# Editing a nanobody against a RelE/ParE family toxin

The target was a bacterial type II toxin-antitoxin system RelE/ParE family toxin.

Target sequence: MKVVWSPLALQKLGDAAEFISLDNPVAAEHWVNEVFDKTDLLSSMPEMGRMVPELPHTNYREILFGHYRIIYSLSHEIRVLTVRSCRQILTESDV

Starting nanobody, numbered sequentially along the chain: QVQLQESGGGLVQPGGSLRLSCAASGTITHIPTQGWYRQAPGKERELVASIDFRGSTKYAESVEGRFTISRDNVKNTLYLQMNSLKPEDTAMYYCRDKRRDSWGQGTQVTVSS

Computed backbone of the complex, before any changes:
């Protein structure tokens, strides 16, 4: 099963990495690599993420990774939709 | 567990063009940070061009304006368009997945009159 990153998800990942890099640039690079390693597992384990509790009637799932939520949709392909801080309130318009 | 395979090298006259391709296979479905490197006989391997996960590119000064790195995230393929080739560009060209520190086998580019 193919994993595709949306432009928004890549933008939000980059924003998160820049925030982390203000404190530790090496940690930011490692974190980005680990996010991609984790989301690569979705190709063989598409249901490893839990259903997004705020959006129970969607096909959206999430992986929690550090202080961030990686939100993806699961259909005939996997689309990584966005990356958000766990401290942010999530609504349907944020996806 | 990424396998990288370069292609598109060959013999070309000065001023000519070549397009290198690097296909990624294995368990990866996205290649976030990649680059092209080259090594001429008796020299150290050097960075030619890189592209990060956001699509931001960097080039060696010696190739800027002549070479263009690009990526197809659907095909998981990295490209290097090489224009205005010079004899000094003669080298073995390698692609690299920086995340996994993986290298391809290389493709030879020879620029000779």
């Amino acid at each position: 099963m193919k994993v595709v990153w949306s432009p928004l998800a890549l933008q939000k990942l980059g924003d998160a990495a820049e925030f982390i890099s203000l404190d530790n640039p090496v940690a930011a690079e490692h974190w980005v690599n680990e996010v991609f390693d984790k989301t690569d597992l979705l190709s063989s384990m598409p249901e490893m993420g839990r259903m997004v509790p705020e959006l129970p009637h969607t096909n959206y799932r999430e992986i929690l990774f550090g202080h961030y939520r990686i939100i993806y949709s699961l259909s005939h392909e996997i689309r990584v939709l966005t990356v958000r801080s766990c401290r942010q309130i999530l609504t349907e318009s944020d996806v | 567990q990424v396998q990288l395979q370069e292609s598109g090298g060959g013999l070309v006259q000065p001023g000519g063009s070549l397009r290198l391709s690097c296909a990624a296979s294995g368990t990866i479905t996205h290649i976030p940070t990649q680059g092209w490197y080259r090594q001429a006989p008796g020299k150290e391997r050097e960075l030619v061009a890189s592209i990060d996960f956001r699509g931001s590119t960097k080039y060696a000064e010696s190739v800027e304006g002549r070479f263009t790195i690009s990526r197809d995230n659907v095909k998981n393929t990295l490209y290097l368009q090489m224009n205005s080739l010079k004899p000094e560009d003669t080298a073995m060209y390698y692609c690299r997945d920086k995340r996994r520190d993986s290298w391809g086998q290389g493709t030879q580019v020879t620029v000779s009159s």

All structures and effects on binding described here were calculated, and only experiments could confirm them.

## 1. R99M

Binder residue R99, in CDR3, lay against target N33 and F36 and formed salt bridges with target D37 and D40. R99M gave a predicted loss, leaving the starting design as the baseline. The candidate could not be placed reliably, perhaps because neutral methionine cannot pair with the aspartates.

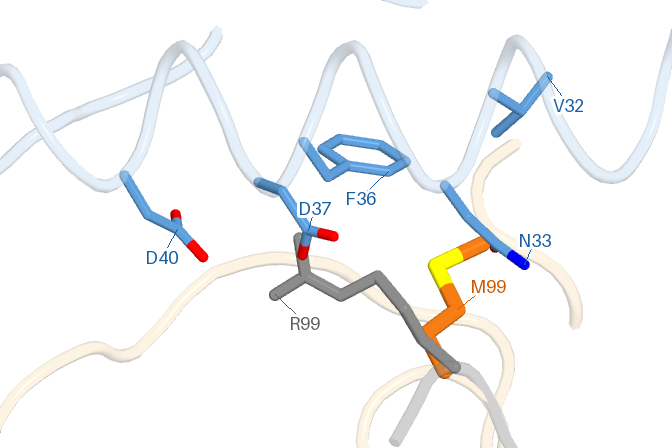
R99M near target N33, F36, D37 and D40, with the old side chain gray, the new one orange and target residues blue. The close-ups each come from a single predicted structure, whose polar contacts are dashed; some don't hold up in repeat predictions, and the text doesn't count them.

## 2. P32Y and R99Y

Tyrosines replaced both the salt-bridging R99 and CDR1 residue P32, which had no stable target contact. The calculation disfavored the pair. No dependable binding geometry emerged; the missing charge may have been responsible, although the two edits were not separated.

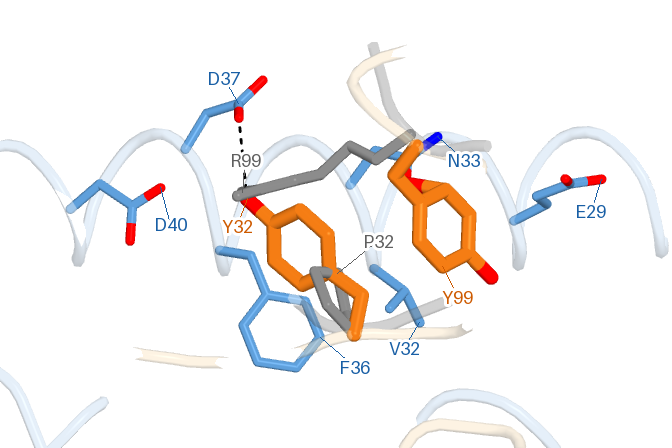
P32Y and R99Y with target E29, N33, F36, D37 and D40.

## 3. I31P and P32G

Neither I31 nor P32 in CDR1 touched the target consistently. With I31P and P32G, the candidate came out ahead in the prediction and became the baseline. P31 made no lasting contact and G32 only grazed target F36, but binder T29 now rested on target D40, and binder H30 on target L10. Moving the proline probably adjusted how the loop presented these neighbors.

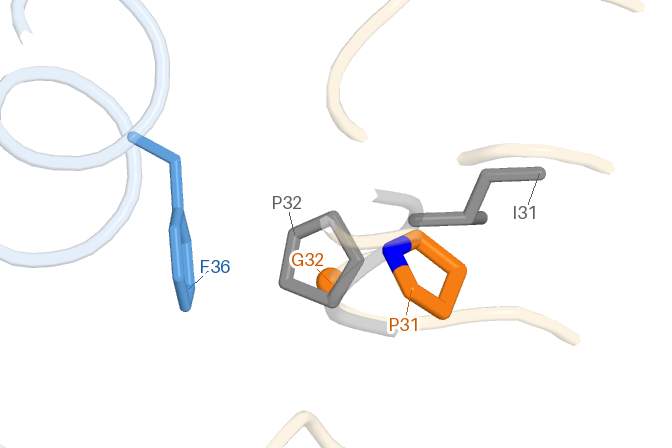
I31P and P32G beside target F36.

## 4. T29M and G32M

Methionines replaced CDR1 residues T29, which touched target V3 and hydrogen-bonded to target D40, and G32, which skimmed target F36. The predicted effect was roughly neutral, and the baseline was kept.

The nanobody shifted: M29 disengaged, while M32 met target N33 and F36. Binder I28, H30 and P31 gained contacts with target V4, D40 and W5, respectively, while binder H30, K98 and R99 lost those with target L10, E29 and N33. These changes apparently cancelled out.

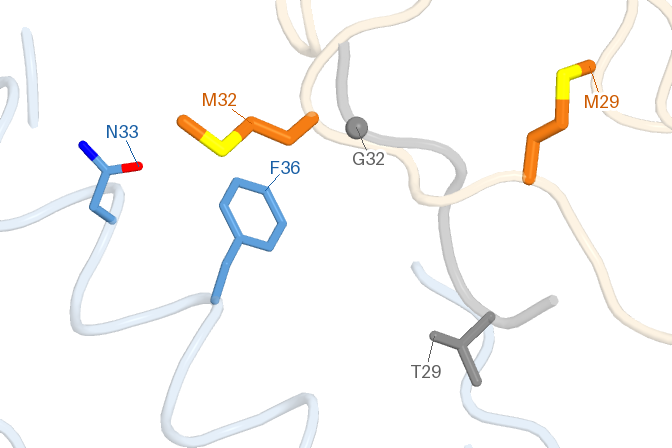
T29M and G32M near target N33 and F36, with the old binder superimposed on the new pose.

## 5. G32P

G32P restored the original proline in place of a glycine that brushed target F36. This brought a predicted gain, and the new baseline differed from the start only by I31P.

P32 had no stable contact. Binder P31 took over from H30 against target L10, and binder T29 lost its packing on target D40 but gained a backbone-to-backbone hydrogen bond with target W5. Consecutive prolines may have stiffened CDR1 in a shape suited to that target strand.

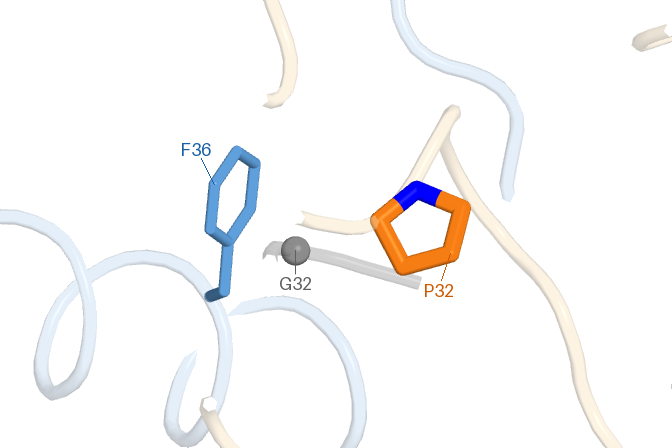
G32P beside target F36.

## 6. I28T

I28T put a smaller, polar side chain at a CDR1 position with no consistent target contact. The predicted effect was negative. T28 scarcely reached target D40, and the backbone bond between binder T29 and target W5 disappeared, suggesting that isoleucine had supported the loop's shape.

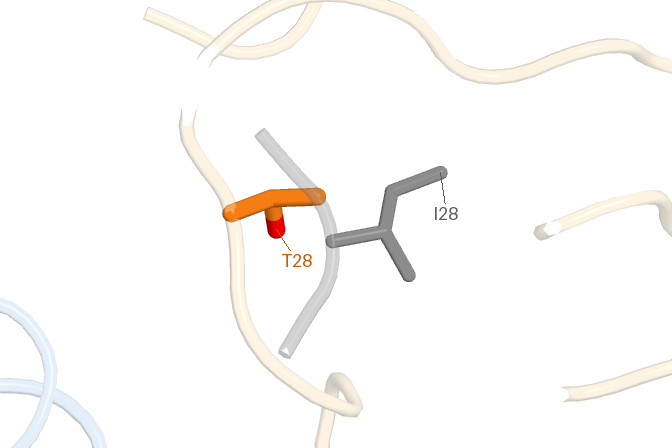
I28T, with no target residue near enough to be drawn.

## 7. R99L

R99L exchanged the arginine spanning target N33, F36, D37 and D40 for a branched hydrocarbon. The candidate came out far behind in the prediction. L99 touched only target N33, and binder T29 lost its backbone bond. Leucine seemed to lack both the reach and the charge needed here.

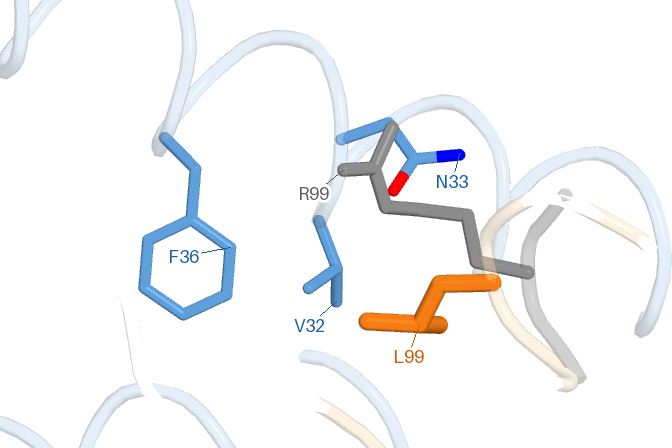
R99L near target V32, N33 and F36, with the old binder superimposed on the new pose.

## 8. H30L and F53I

H30 in CDR1 lay against target W5 and F36, while F53 in CDR2 covered target helix residues L13, G14, V32 and F36. Together, H30L and F53I were strongly disfavored by the calculation. No reliable complex was obtained, possibly because branched side chains fitted poorly where flat rings had been.

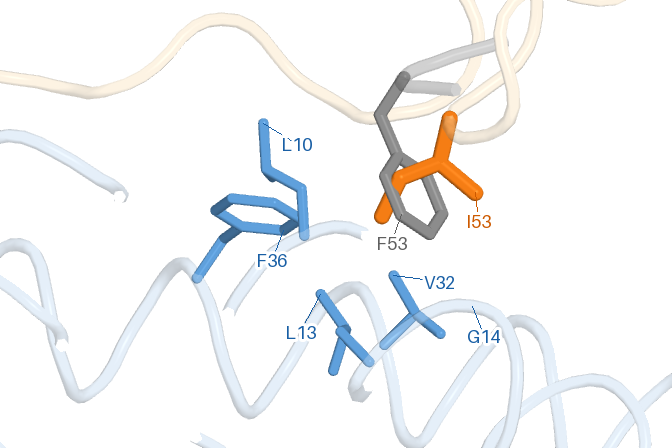
F53I among target L10, L13, G14, V32 and F36.

## 9. R99N and R100K

R99N and R100K altered adjacent CDR3 arginines, the first paired with target D37 and D40, the second with D40 alone. The result was a predicted loss. N99 hydrogen-bonded to target N33 and touched target F36, while K100 bridged both aspartates. Binder T29 lost its backbone bond, so pairing the acids from the next position apparently did not preserve the whole fit.

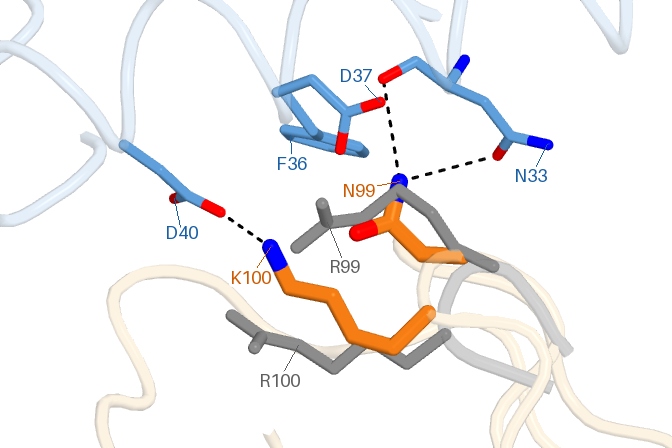
R99N and R100K with target N33, F36, D37 and D40.

## 10. T29Y and R99M

This candidate combined T29Y, at the residue engaging target V3, W5 and D40, with R99M, at the arginine bridging both aspartates. The predicted loss was large. Y29 lay against target V3, D40 and S43 without either of threonine's hydrogen bonds, and M99 kept only target N33 and F36. Packing seemed a poor substitute for polar interactions.

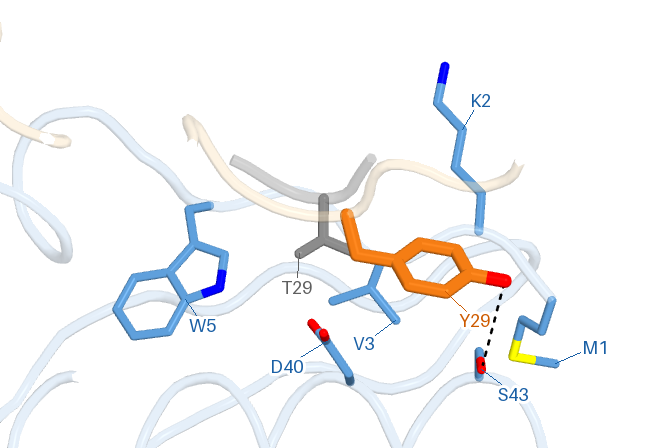
T29Y near target V3, W5, D40 and S43.

## 11. T29V and H30F

T29V removed the hydroxyl from the residue hydrogen-bonded to target D40, and H30F changed the ring beside target W5 and F36. The predicted effect was strongly negative. The binding position was uncertain, but because both edits roughly preserved shape, the polar atoms of one or both residues may have mattered.

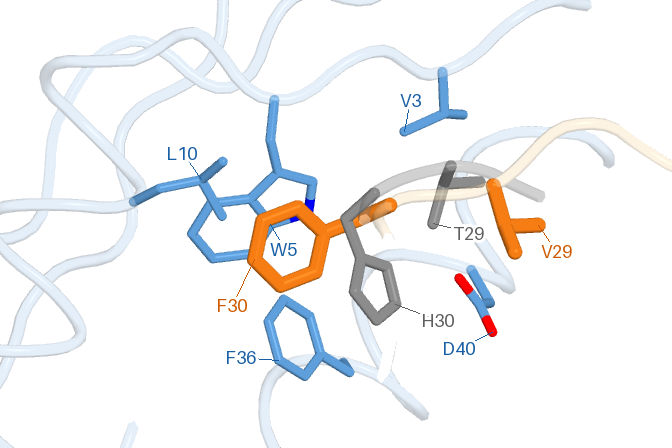
T29V and H30F near target V3, W5, F36 and D40, with the variant superimposed on the earlier pose.

## 12. R99N

R99N alone replaced the arginine paired with target D37 and D40. It fell far behind the baseline in the prediction. N99 again met target N33 and F36 without salt bridges, and binder T29 lost its backbone bond. The milder loss in candidate 9 suggested that R100K had partly compensated by reaching target D37.

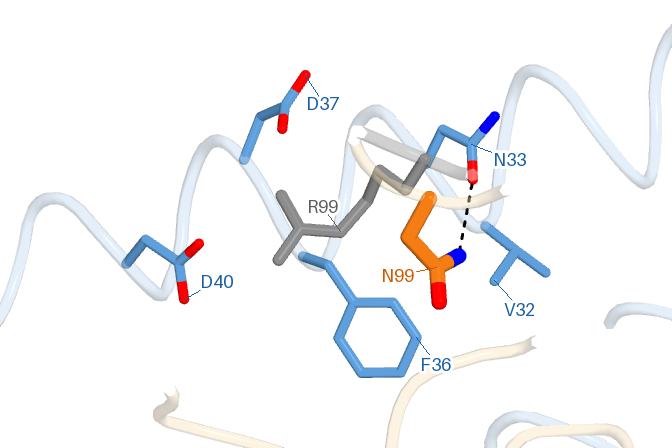
R99N with target N33, F36, D37 and D40.

## 13. T29F and K98R

T29F replaced the threonine bonded to target W5 and D40, while K98R changed a CDR3 lysine paired with target E29. The candidate was disfavored by the calculation. R98 retained the salt bridge, whereas F29 touched target V3, D40 and S43 without hydrogen bonds, making T29F the likelier, though unisolated, cause.

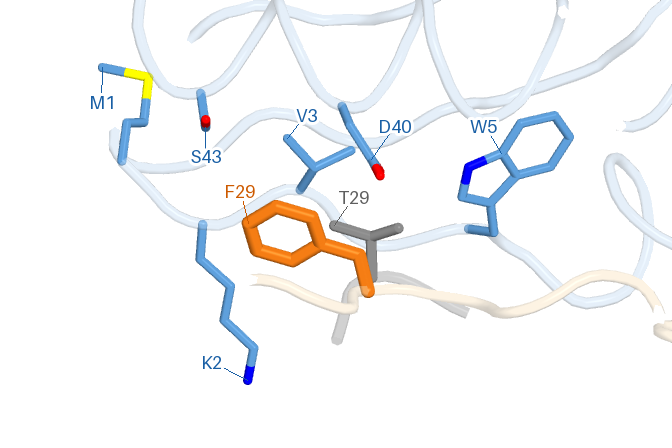
T29F near target V3, W5, D40 and S43.

## 14. F53M and K98H

F53M replaced the ring covering target L13, G14, V32 and F36, and K98H replaced the partner of target E29. A predicted loss followed. M53 reached only target V32, and H98 made a hydrogen bond in place of the salt bridge. Binder R54 gained target Q11, but binder T29 lost target V3 and W5, and binder R100 its salt bridge. The interface appeared to loosen across all three loops.

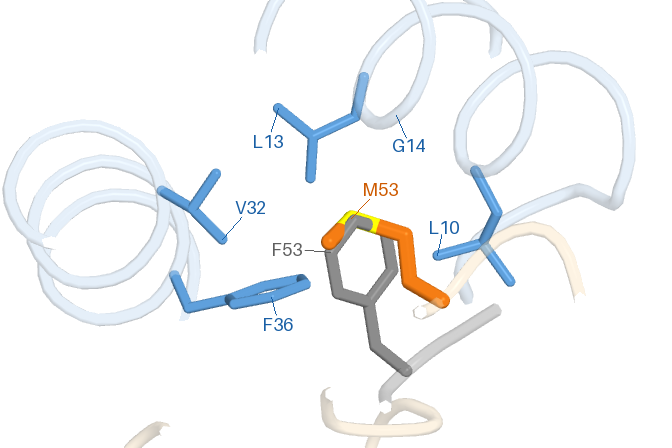
F53M among target L13, G14, V32 and F36.

## 15. F53M

F53M was next made alone, at the same largely nonpolar target patch. The calculation disfavored it heavily and gave no trustworthy placement. A flexible chain probably could not replace the ring's broad face. The contacts did not explain why adding K98H had softened the loss.

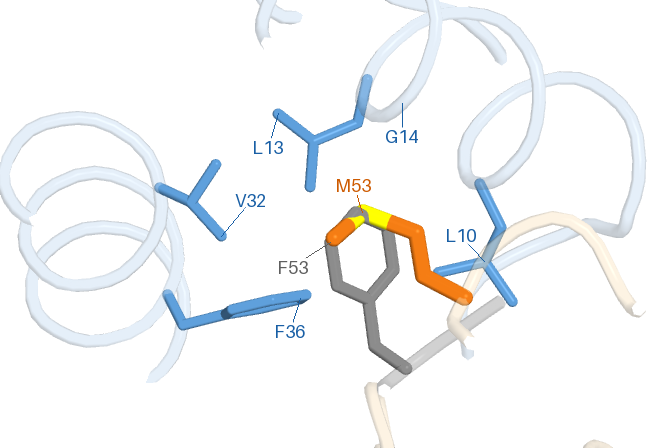
F53M with target L10, L13, G14, V32 and F36.

## 16. T29Y and H30V

T29Y enlarged the residue bonded to target W5 and D40, while H30V shrank its neighbor against target W5 and F36. This produced a large predicted loss. The complex was unresolved, plausibly because threonine's hydrogen bonding and histidine's packing were disturbed together.

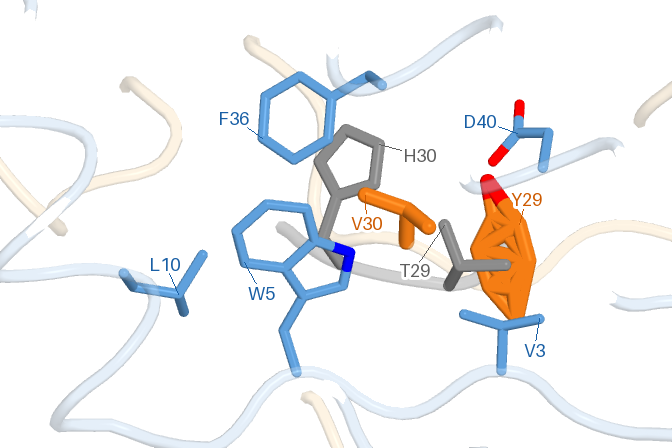
T29Y and H30V near target V3, W5, F36 and D40.

## 17. H30M and P31W

H30M and P31W changed the histidine beside target W5 and F36 and the proline touching target L10. The pair came out far behind in the prediction. With no credible placement, the cause remained uncertain, though losing the histidine ring or proline's backbone restraint could have unsettled CDR1.

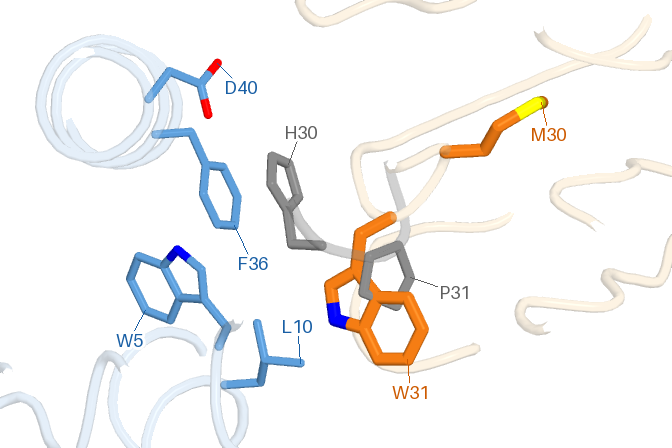
H30M and P31W near target W5, L10 and F36, with the variant superimposed on the earlier pose.

## 18. P31Y and F53L

P31Y replaced the proline on target L10, and F53L the ring on target L13, G14, V32 and F36. The predicted effect was sharply negative, and no clear binding mode emerged. A less constrained CDR1, a poorly filled helical patch, or both could have accounted for this.

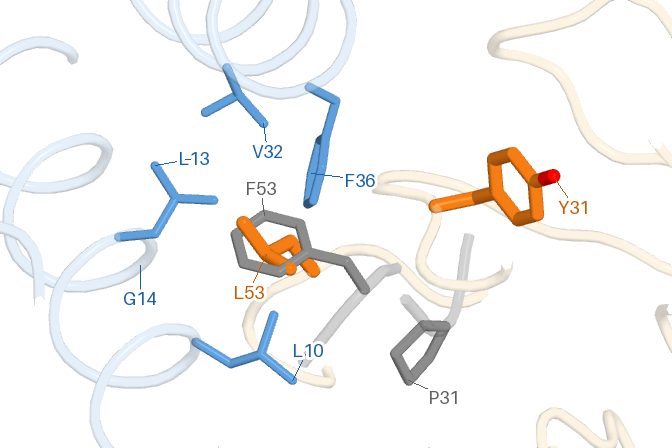
P31Y and F53L with target L10, L13, G14, V32 and F36.

## 19. F53Y and R54L

F53Y added a hydroxyl to the ring on the helical patch, while R54L replaced a CDR2 arginine that touched target G14 and paired with target E18. The predicted gain was large, and the candidate became the baseline.

Y53 kept all of phenylalanine's contacts. L54 gave up the salt bridge and settled against target L10, which binder P31 no longer touched. Leucine-to-leucine packing may have been worth more than an ion pair competing with water, but neither edit was tested alone.

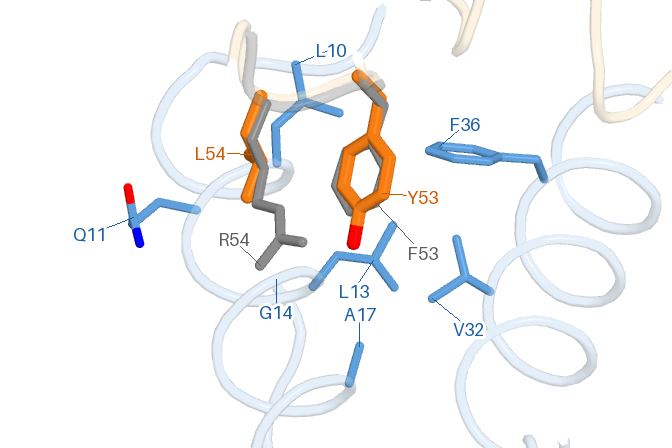
F53Y and R54L among target L10, L13, G14, V32 and F36.

## The final design and what the predictions favor

Candidate 19 was the best design overall. Carrying I31P, F53Y and R54L, it came out far ahead of the start in the prediction, with a confidently modelled interface.

Final sequence: QVQLQESGGGLVQPGGSLRLSCAASGTITHPPTQGWYRQAPGKERELVASIDYLGSTKYAESVEGRFTISRDNVKNTLYLQMNSLKPEDTAMYYCRDKRRDSWGQGTQVTVSS

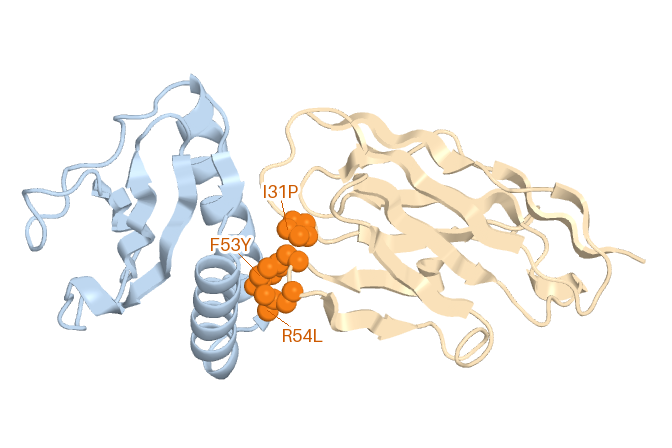
The final complex, with the target pale blue, the binder pale orange and side chains that differ from the start as orange spheres.

Along the target strand, the predictions favor a small polar threonine at binder position 29, touching target V3 and hydrogen-bonding to target W5 and D40, followed by histidine against target W5 and F36. Prolines at binder positions 31 and 32 seem to help through loop shape. On the target helices, they favor an aromatic ring at binder position 53, best as tyrosine accompanied by L54 against target L10.

In CDR3, the predictions favor positive charges facing the target's acids: K98 for target E29, R100 for target D40, and especially R99, which reaches both target D37 and D40 while lying against N33 and F36. They argue against uncharged replacements for binder R99, nonaromatic residues at position 53, and I28T. Replacing binder T29 or H30 never yielded a predicted gain, although those edits were tried only in combinations.